User: A loop tryptophan sits beside a helix and a strand in this site on the putative pterin-4-alpha-carbinolamine dehydratase from Saccharophagus degradans. What does a 69-residue minibinder need there?

The target sequence is MTDLYQQTCEVCRADAPRVPVDEAEVMLEEIPLWRIQQQEGVKQLARNFKFKNFIEALAFTNTVANLAEEEGHHPKLVLEWGSVEVVWWTHKIKGLHKNDFVMAAKTDKLYEG

The starting binder is SGERLREEAAQLYQFYLQQKARGAPVEIVVRHRLPAGPESPEDEERARVLRELGEEYYRRDPRFFQFNQ

The predicted pose of the binder on its target:
């Protein structure tokens, strides 16, 4: 089994099924600091990343934006002094796809080095 | 330095504009909330520059750069 952070995003068709709960629980073991939240019925992966100050948080935000461009999959980003919240979900299916877990794992790698 | 902060903010704003132009559902929200007080002289300078940048970007697009709630 290839670690999530080593995978690449695949094309997601609008009719692709959302990740089942049991499959999501297995993938969450690789990204234990992420939480599944629900906004207007749409499940999402979210994590807050902490930094010393605003410029370091901003630099991280730009790094995640570059990753999003490379993979063709884009998150919600909330930048504050010393904090970045990153939220992944797949709009086409209004929920979670394996791609979201892949991106969350890659995001962790950007933070950890 | 304030130049690095300006450069990084401009890069993120360009990314935001690109996503907006695509009609993408991605959100980029910058919330300007300073700590209760700066812990160092460097933090004071960065806080001042950030406040100036926040006001500048807020005038351009309030949805991109939000002040304290």
């Amino acid at each position: 089994m290839t670690d999530l952070y080593q995978q690449t995003c695949e094309v997601c068709r609008a009719d692709a099924p959302r990740v089942p709960v049991d499959e999501a629980e297995v993938m969450l073991e690789e990204i234990p600091l992420w939480r599944i939240q629900q906004q207007e019925g749409v499940k999402q992966l979210a994590r807050n990343f902490k930094f010393k100050n605003f410029i370091e948080a901003l630099a991280f935000t730009n790094t995640v934006a570059n990753l999003a461009e490379e993979e063709g999959h884009h998150p919600k980003l909330v930048l504050e002094w010393g904090s970045v919240e990153v939220v992944w979900w797949t709009h086409k299916i209004k929920g979670l796809h394996k791609n979201d877990f892949v991106m969350a794992a890659k995001t962790d790698k950007l933070y950890e080095g | 330095s304030g130049e690095r902060l300006r450069e990084e903010a401009a890069q993120l704003y360009q990314f935001y504009l690109q996503q907006k132009a695509r009609g993408a559902p991605v959100e980029i929200v910058v919330r300007h909330r300073l700590p209760a007080g700066p812990e160092s002289p460097e933090d004071e300078e960065r806080a001042r520059v950030l406040r100036e940048l926040g006001e500048e970007y807020y005038r351009r697009d309030p949805r991109f750069f939000q002040f304290n709630q």

Model: The binder lays its first helix along the target's I55 to E69, pairs a strand with target L77 and L79, and meets that tryptophan, W81, with a loop and its second helix. All structures and binding outcomes here are computed predictions, not measurements.

User: Binder R4 rests against target I55. What does the mutation R4E do?

Model: It is predicted to weaken binding relative to the start. Glutamate only grazes I55, and its charge may be unwelcome near target E56.

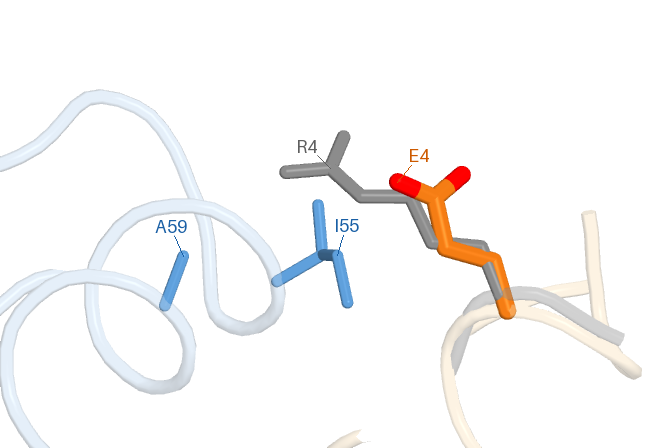
R4E is shown near target I55 and A59, with the old side chain gray, the new one orange and target residues blue. Dashes in these pictures mark polar contacts in a single prediction; a bond that most other predictions lack is treated as absent in the text.

User: What about L12Y? The leucine sits against target L58 and T61, with a backbone hydrogen bond to N62.

Model: This candidate is predicted to bind far more weakly than the start. It has no reliable modelled placement, but tyrosine may be too bulky to fit between the helices.

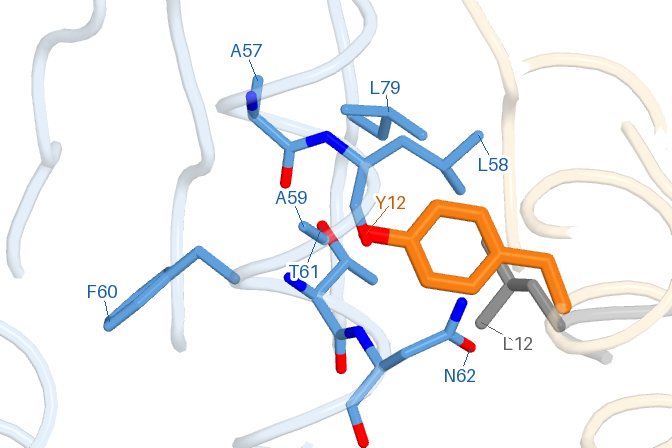
L12Y is overlaid on the earlier design's pose, near target L58, T61, N62 and L79.

User: L12V/L34M changes that same leucine and a loop leucine touching target W81. How does it fare?

Model: The pair is predicted to be damaging. Its placement is also uncertain. Valine may underfill the leucine's space, though neither mutation is tested alone.

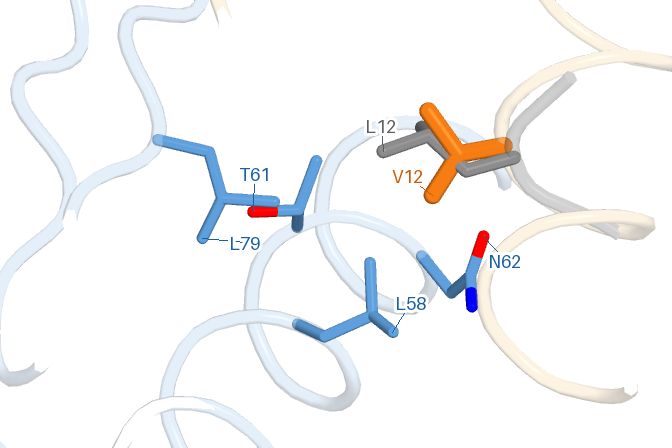
L12V is shown with target L58, T61, N62 and L79.

User: In the binder's second helix, R46 brushes target N53 and I55. What happens with R46Q?

Model: The candidate is predicted to bind far more tightly and becomes the best design so far. Glutamine nestles against target N53, I55 and W81 and hydrogen bonds to the backbone of F54 and I55. Its shorter, neutral amide probably suits the unpaired backbone groups where the target helix begins.

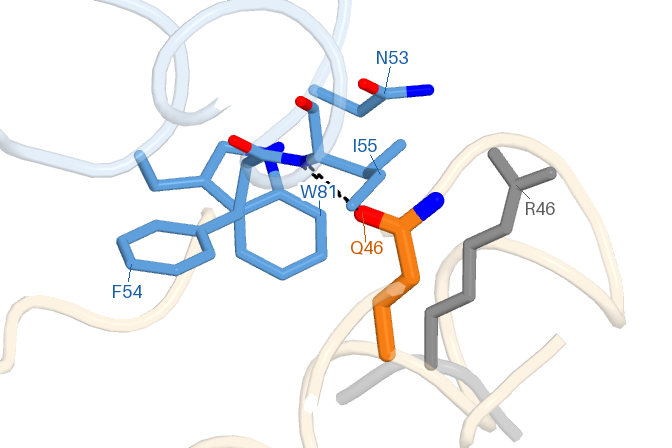
R46Q is shown with target N53, F54, I55 and W81.

User: With that carried forward, what about A9M? This first-helix alanine hardly reaches target L58.

Model: A9M is predicted to strengthen binding, and joins R46Q in the best design so far. Methionine reaches target F54, plausibly filling hydrophobic space that alanine leaves empty. Binder R33 also gains contact with target E80.

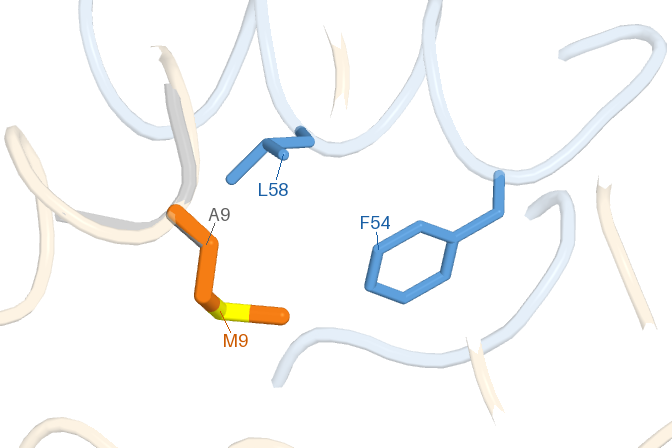
A9M appears beside target F54 and L58.

User: On the binder's strand, V30 touches target F54 and L79. How does V30W compare?

Model: It is predicted to bind more weakly than the best design so far. Tryptophan keeps F54 but loses L79, suggesting that compact valine fits between them better.

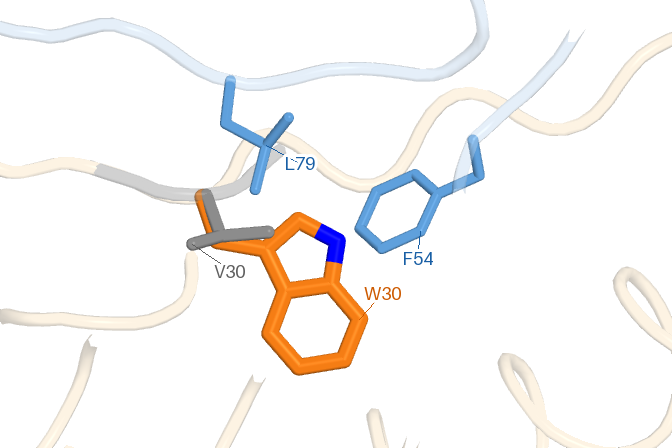
V30W is shown with target F54 and L79.

User: And I28V/V30M, which changes that valine and an isoleucine lying against target L77?

Model: Together they are predicted to weaken binding. The shortened residue 28 only skims L77, while methionine keeps target F54 but loses L79. Either loss could matter.

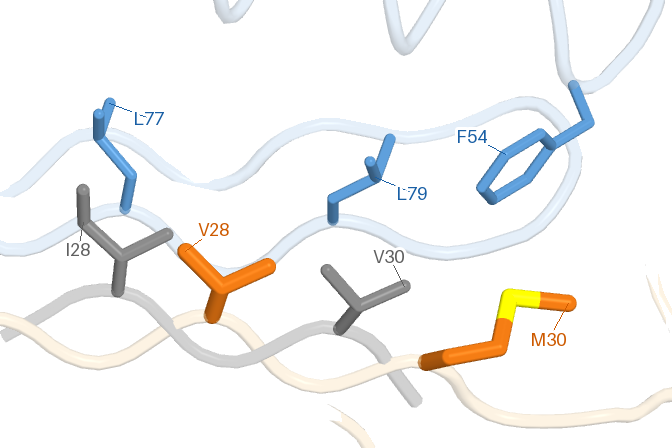
I28V/V30M appears with target F54, L77 and L79.

User: R22D/V30Y changes the same valine and a first-helix arginine that forms a salt bridge with target E69. What follows?

Model: This combination is predicted to be damaging. Tyrosine retains target F54 and L79, but aspartate has no lasting partner. The cause could be a negative charge near E69, extra bulk at binder position 30, or both.

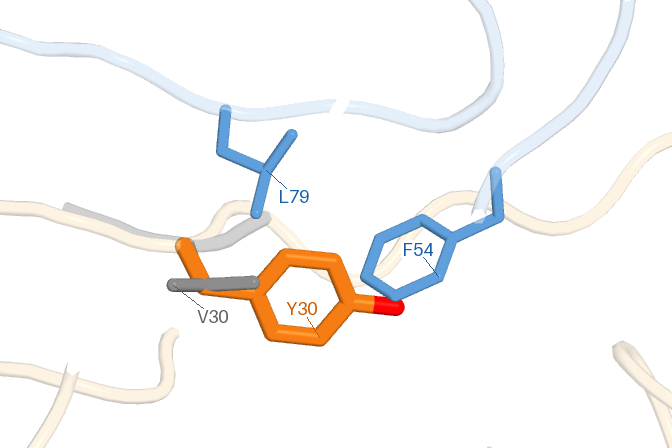
V30Y is shown with target F54 and L79.

User: Binder V29 pairs its backbone with target L77 and L79. What does V29L do?

Model: It is predicted to be tolerated, with no gain, so valine stays. The hydrogen bonds persist, probably because they do not involve the side chain.

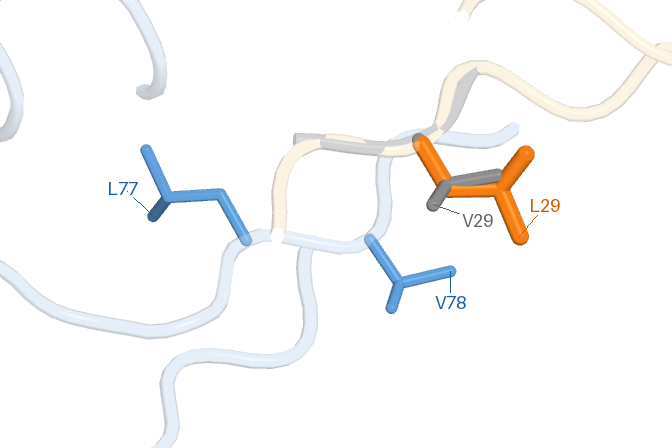
V29L appears beside target L77 and V78.

User: What about F15R/L50W? Binder F15 lies against target A65, E69 and H74, and binder L50 against target F54 and W81.

Model: The candidate is predicted to bind more weakly. Arginine gains a hydrogen bond to target N66 but loses H74. Tryptophan keeps the leucine's partners, yet binder L34 and P35 lose target W81, and binder V30 loses target F54. Lost aromatic packing and crowding around W81 are both plausible causes.

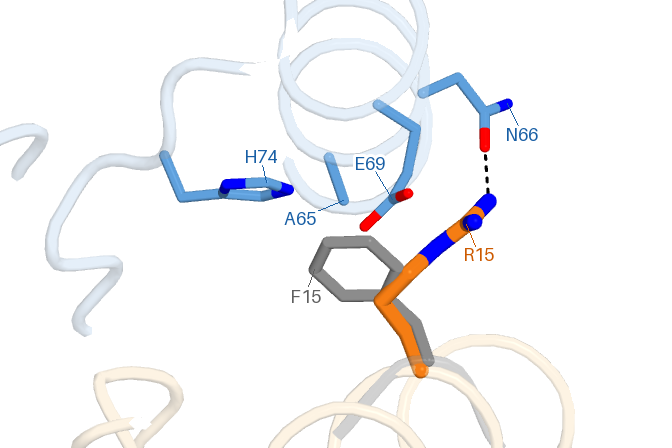
F15R is shown with target A65, N66, E69 and H74.

User: Binder D43, in the second helix, touches target W81, while binder N68, in a loop, has no regular partner. How does D43E/N68H do?

Model: Predicted binding is about the same, and neither mutation is kept. Glutamate additionally reaches target N53, to no evident benefit, and histidine remains unengaged.

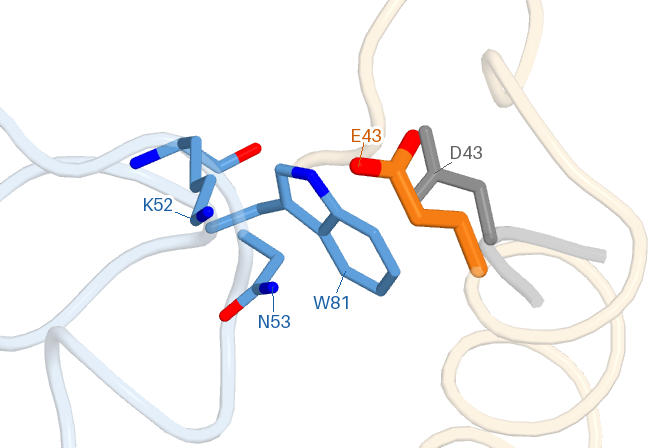
D43E appears with target K52, N53 and W81.

User: L12S/L50R replaces the leucine at target L58 and T61 and the one at target F54 and W81. What is the result?

Model: It is predicted to weaken binding greatly. Serine keeps the backbone hydrogen bond to target N62 but loses the packing, while arginine still touches F54 and W81. A gap between the helices and a charge among aromatic rings could each be costly.

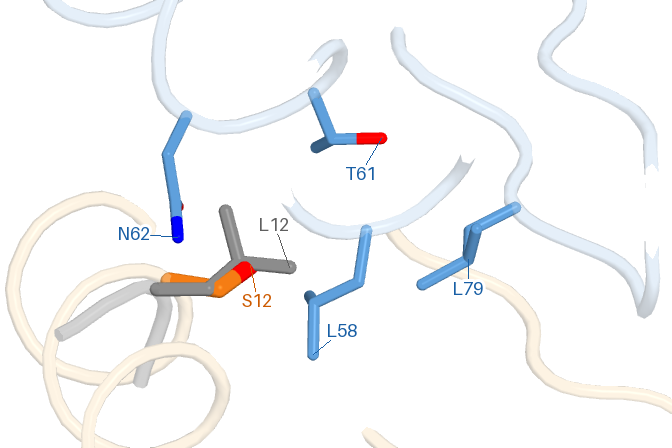
L12S is shown with target L58, T61, N62 and L79.

User: And Q19A/E39L? Binder Q19, in the first helix, hydrogen bonds to target E69 and touches H74, while the binder's loop residue E39 makes no persistent contact.

Model: The pair is predicted to be advantageous, and joins A9M/R46Q in the best design so far. Alanine only brushes target E69, as leucine does W81. However, binder A24 now meets target H74, and binder E27 gains a backbone hydrogen bond with target P75. The binder may settle closer there, but neither mutation can be credited alone.

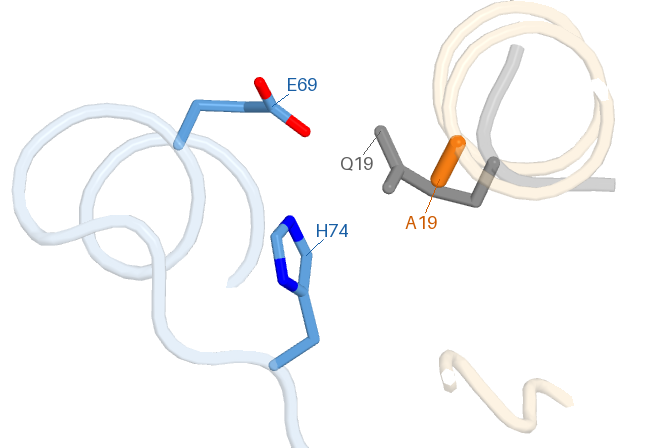
Q19A appears beside target E69 and H74.

User: On that background, what does D43P do to the aspartate beside target W81?

Model: Proline is predicted to be damaging. It still touches W81, although binder P25 loses a backbone hydrogen bond to target H91. The local contacts do not explain the result; proline may strain the second helix.

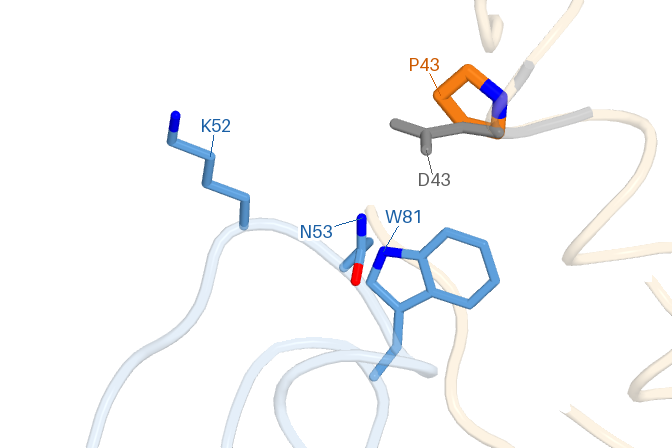
D43P is shown with target K52, N53 and W81.

User: Binder V26 skims target H74 and P75, and binder I28 rests on target L77. How about V26E/I28K?

Model: It is predicted to be tolerated, without improvement. Glutamate grazes target K76, while lysine keeps L77 and hydrogen bonds to the backbone of P75. Losses elsewhere, including binder A24's contact with target H74, may offset that gain.

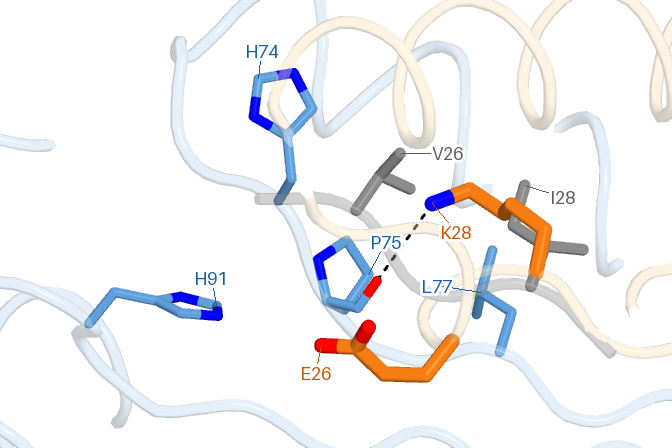
V26E/I28K appears with target H74, P75, L77 and H91.

User: The binder's loop residue R33 leans on target E80. What happens with R33A?

Model: Predicted binding is essentially unchanged. Alanine still touches E80, suggesting that the long, charged side chain adds little.

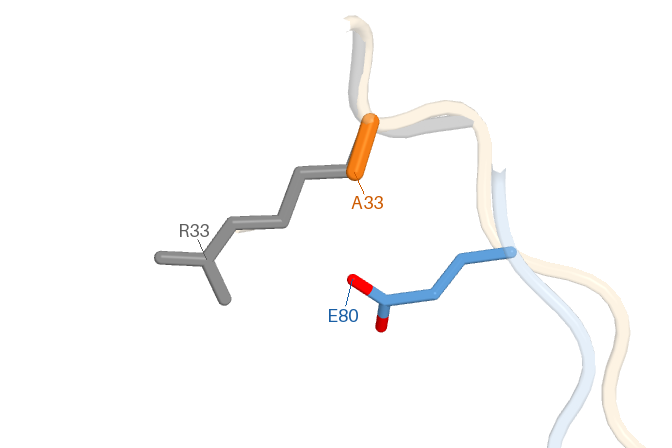
R33A is shown beside target E80.

User: What about D43E alone, at the position touching target W81?

Model: This mutation is predicted to be neutral. Glutamate maintains the W81 contact, so either acidic side chain seems to serve.

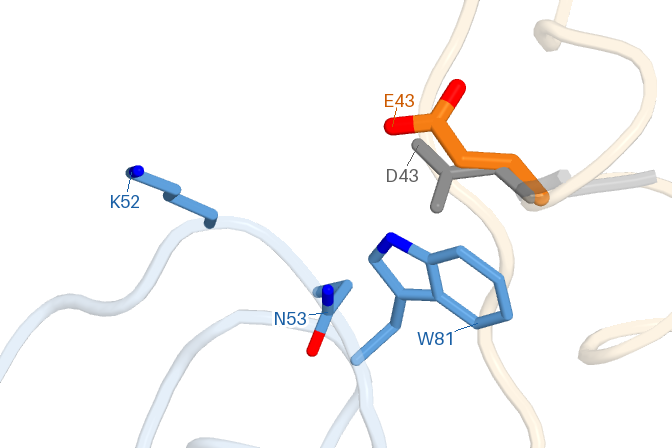
D43E is shown near target K52, N53 and W81.

User: P25D/V29I changes the loop proline that touches and hydrogen bonds to target H91, plus the valine paired with target L77 and L79. How does it compare?

Model: It is predicted to bind about as tightly as the best design so far, which stands. Aspartate touches H91 without the hydrogen bond, and isoleucine preserves the strand pairing, which probably matters more.

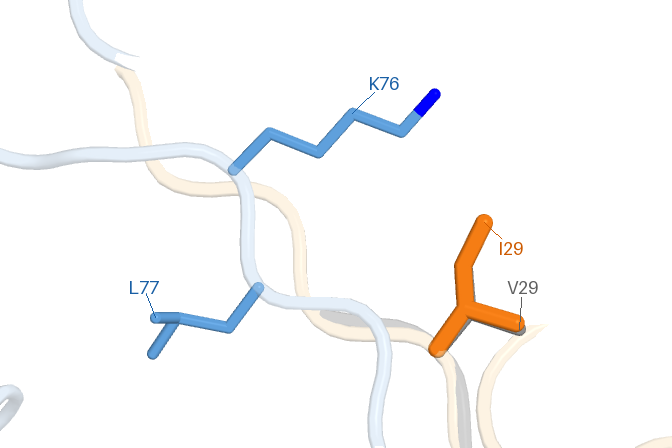
V29I appears with target K76 and L77.

User: And R22N/P25H, changing that proline and the arginine bridged to target E69?

Model: The pair is predicted to be tolerated, with no advantage. Histidine stays against target H91 without the hydrogen bond, and asparagine has no stable contact. The salt bridge therefore looks dispensable in this setting.

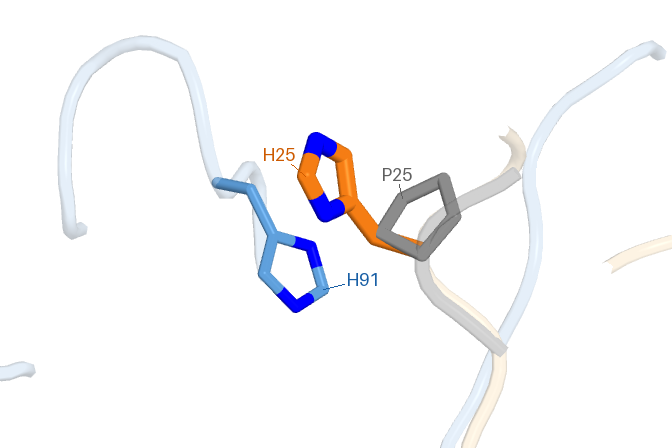
P25H is shown beside target H91.

User: Which candidate is best overall?

Model: The one carrying A9M/Q19A/E39L/R46Q is predicted to bind far more tightly than the start, with a confidently modelled interface.

Its sequence is SGERLREEMAQLYQFYLQAKARGAPVEIVVRHRLPAGPLSPEDEEQARVLRELGEEYYRRDPRFFQFNQ

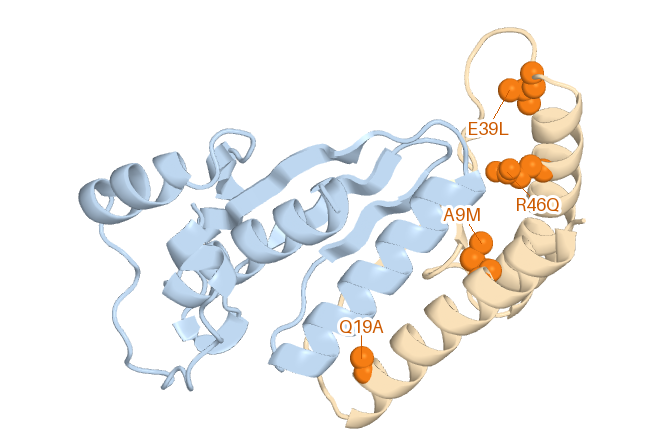
The whole final complex is shown with the target pale blue, the binder pale orange and side chains that differ from the start as orange spheres.

User: What does this target want from a binder?

Model: The predictions favor well-fitted hydrophobic side chains over target F54, I55, L58, L79 and W81. On the binder, that means methionine at 9, leucine at 12 and compact valine at 30. Leucine at 50 and phenylalanine at 15 also look worth keeping, though they are changed only in pairs.

They also favor hydrogen bonds to the target's backbone, from glutamine at binder position 46 to the start of the target helix, and from the binder's strand to target P75, L77 and L79. Alanine at 19 and leucine at 39 are favored together, while binder positions 25, 26, 29 and 33 allow some variety.

The predictions argue against enlarging or shrinking binder L12, adding bulk at 30, and placing glutamate at 4 or proline at 43.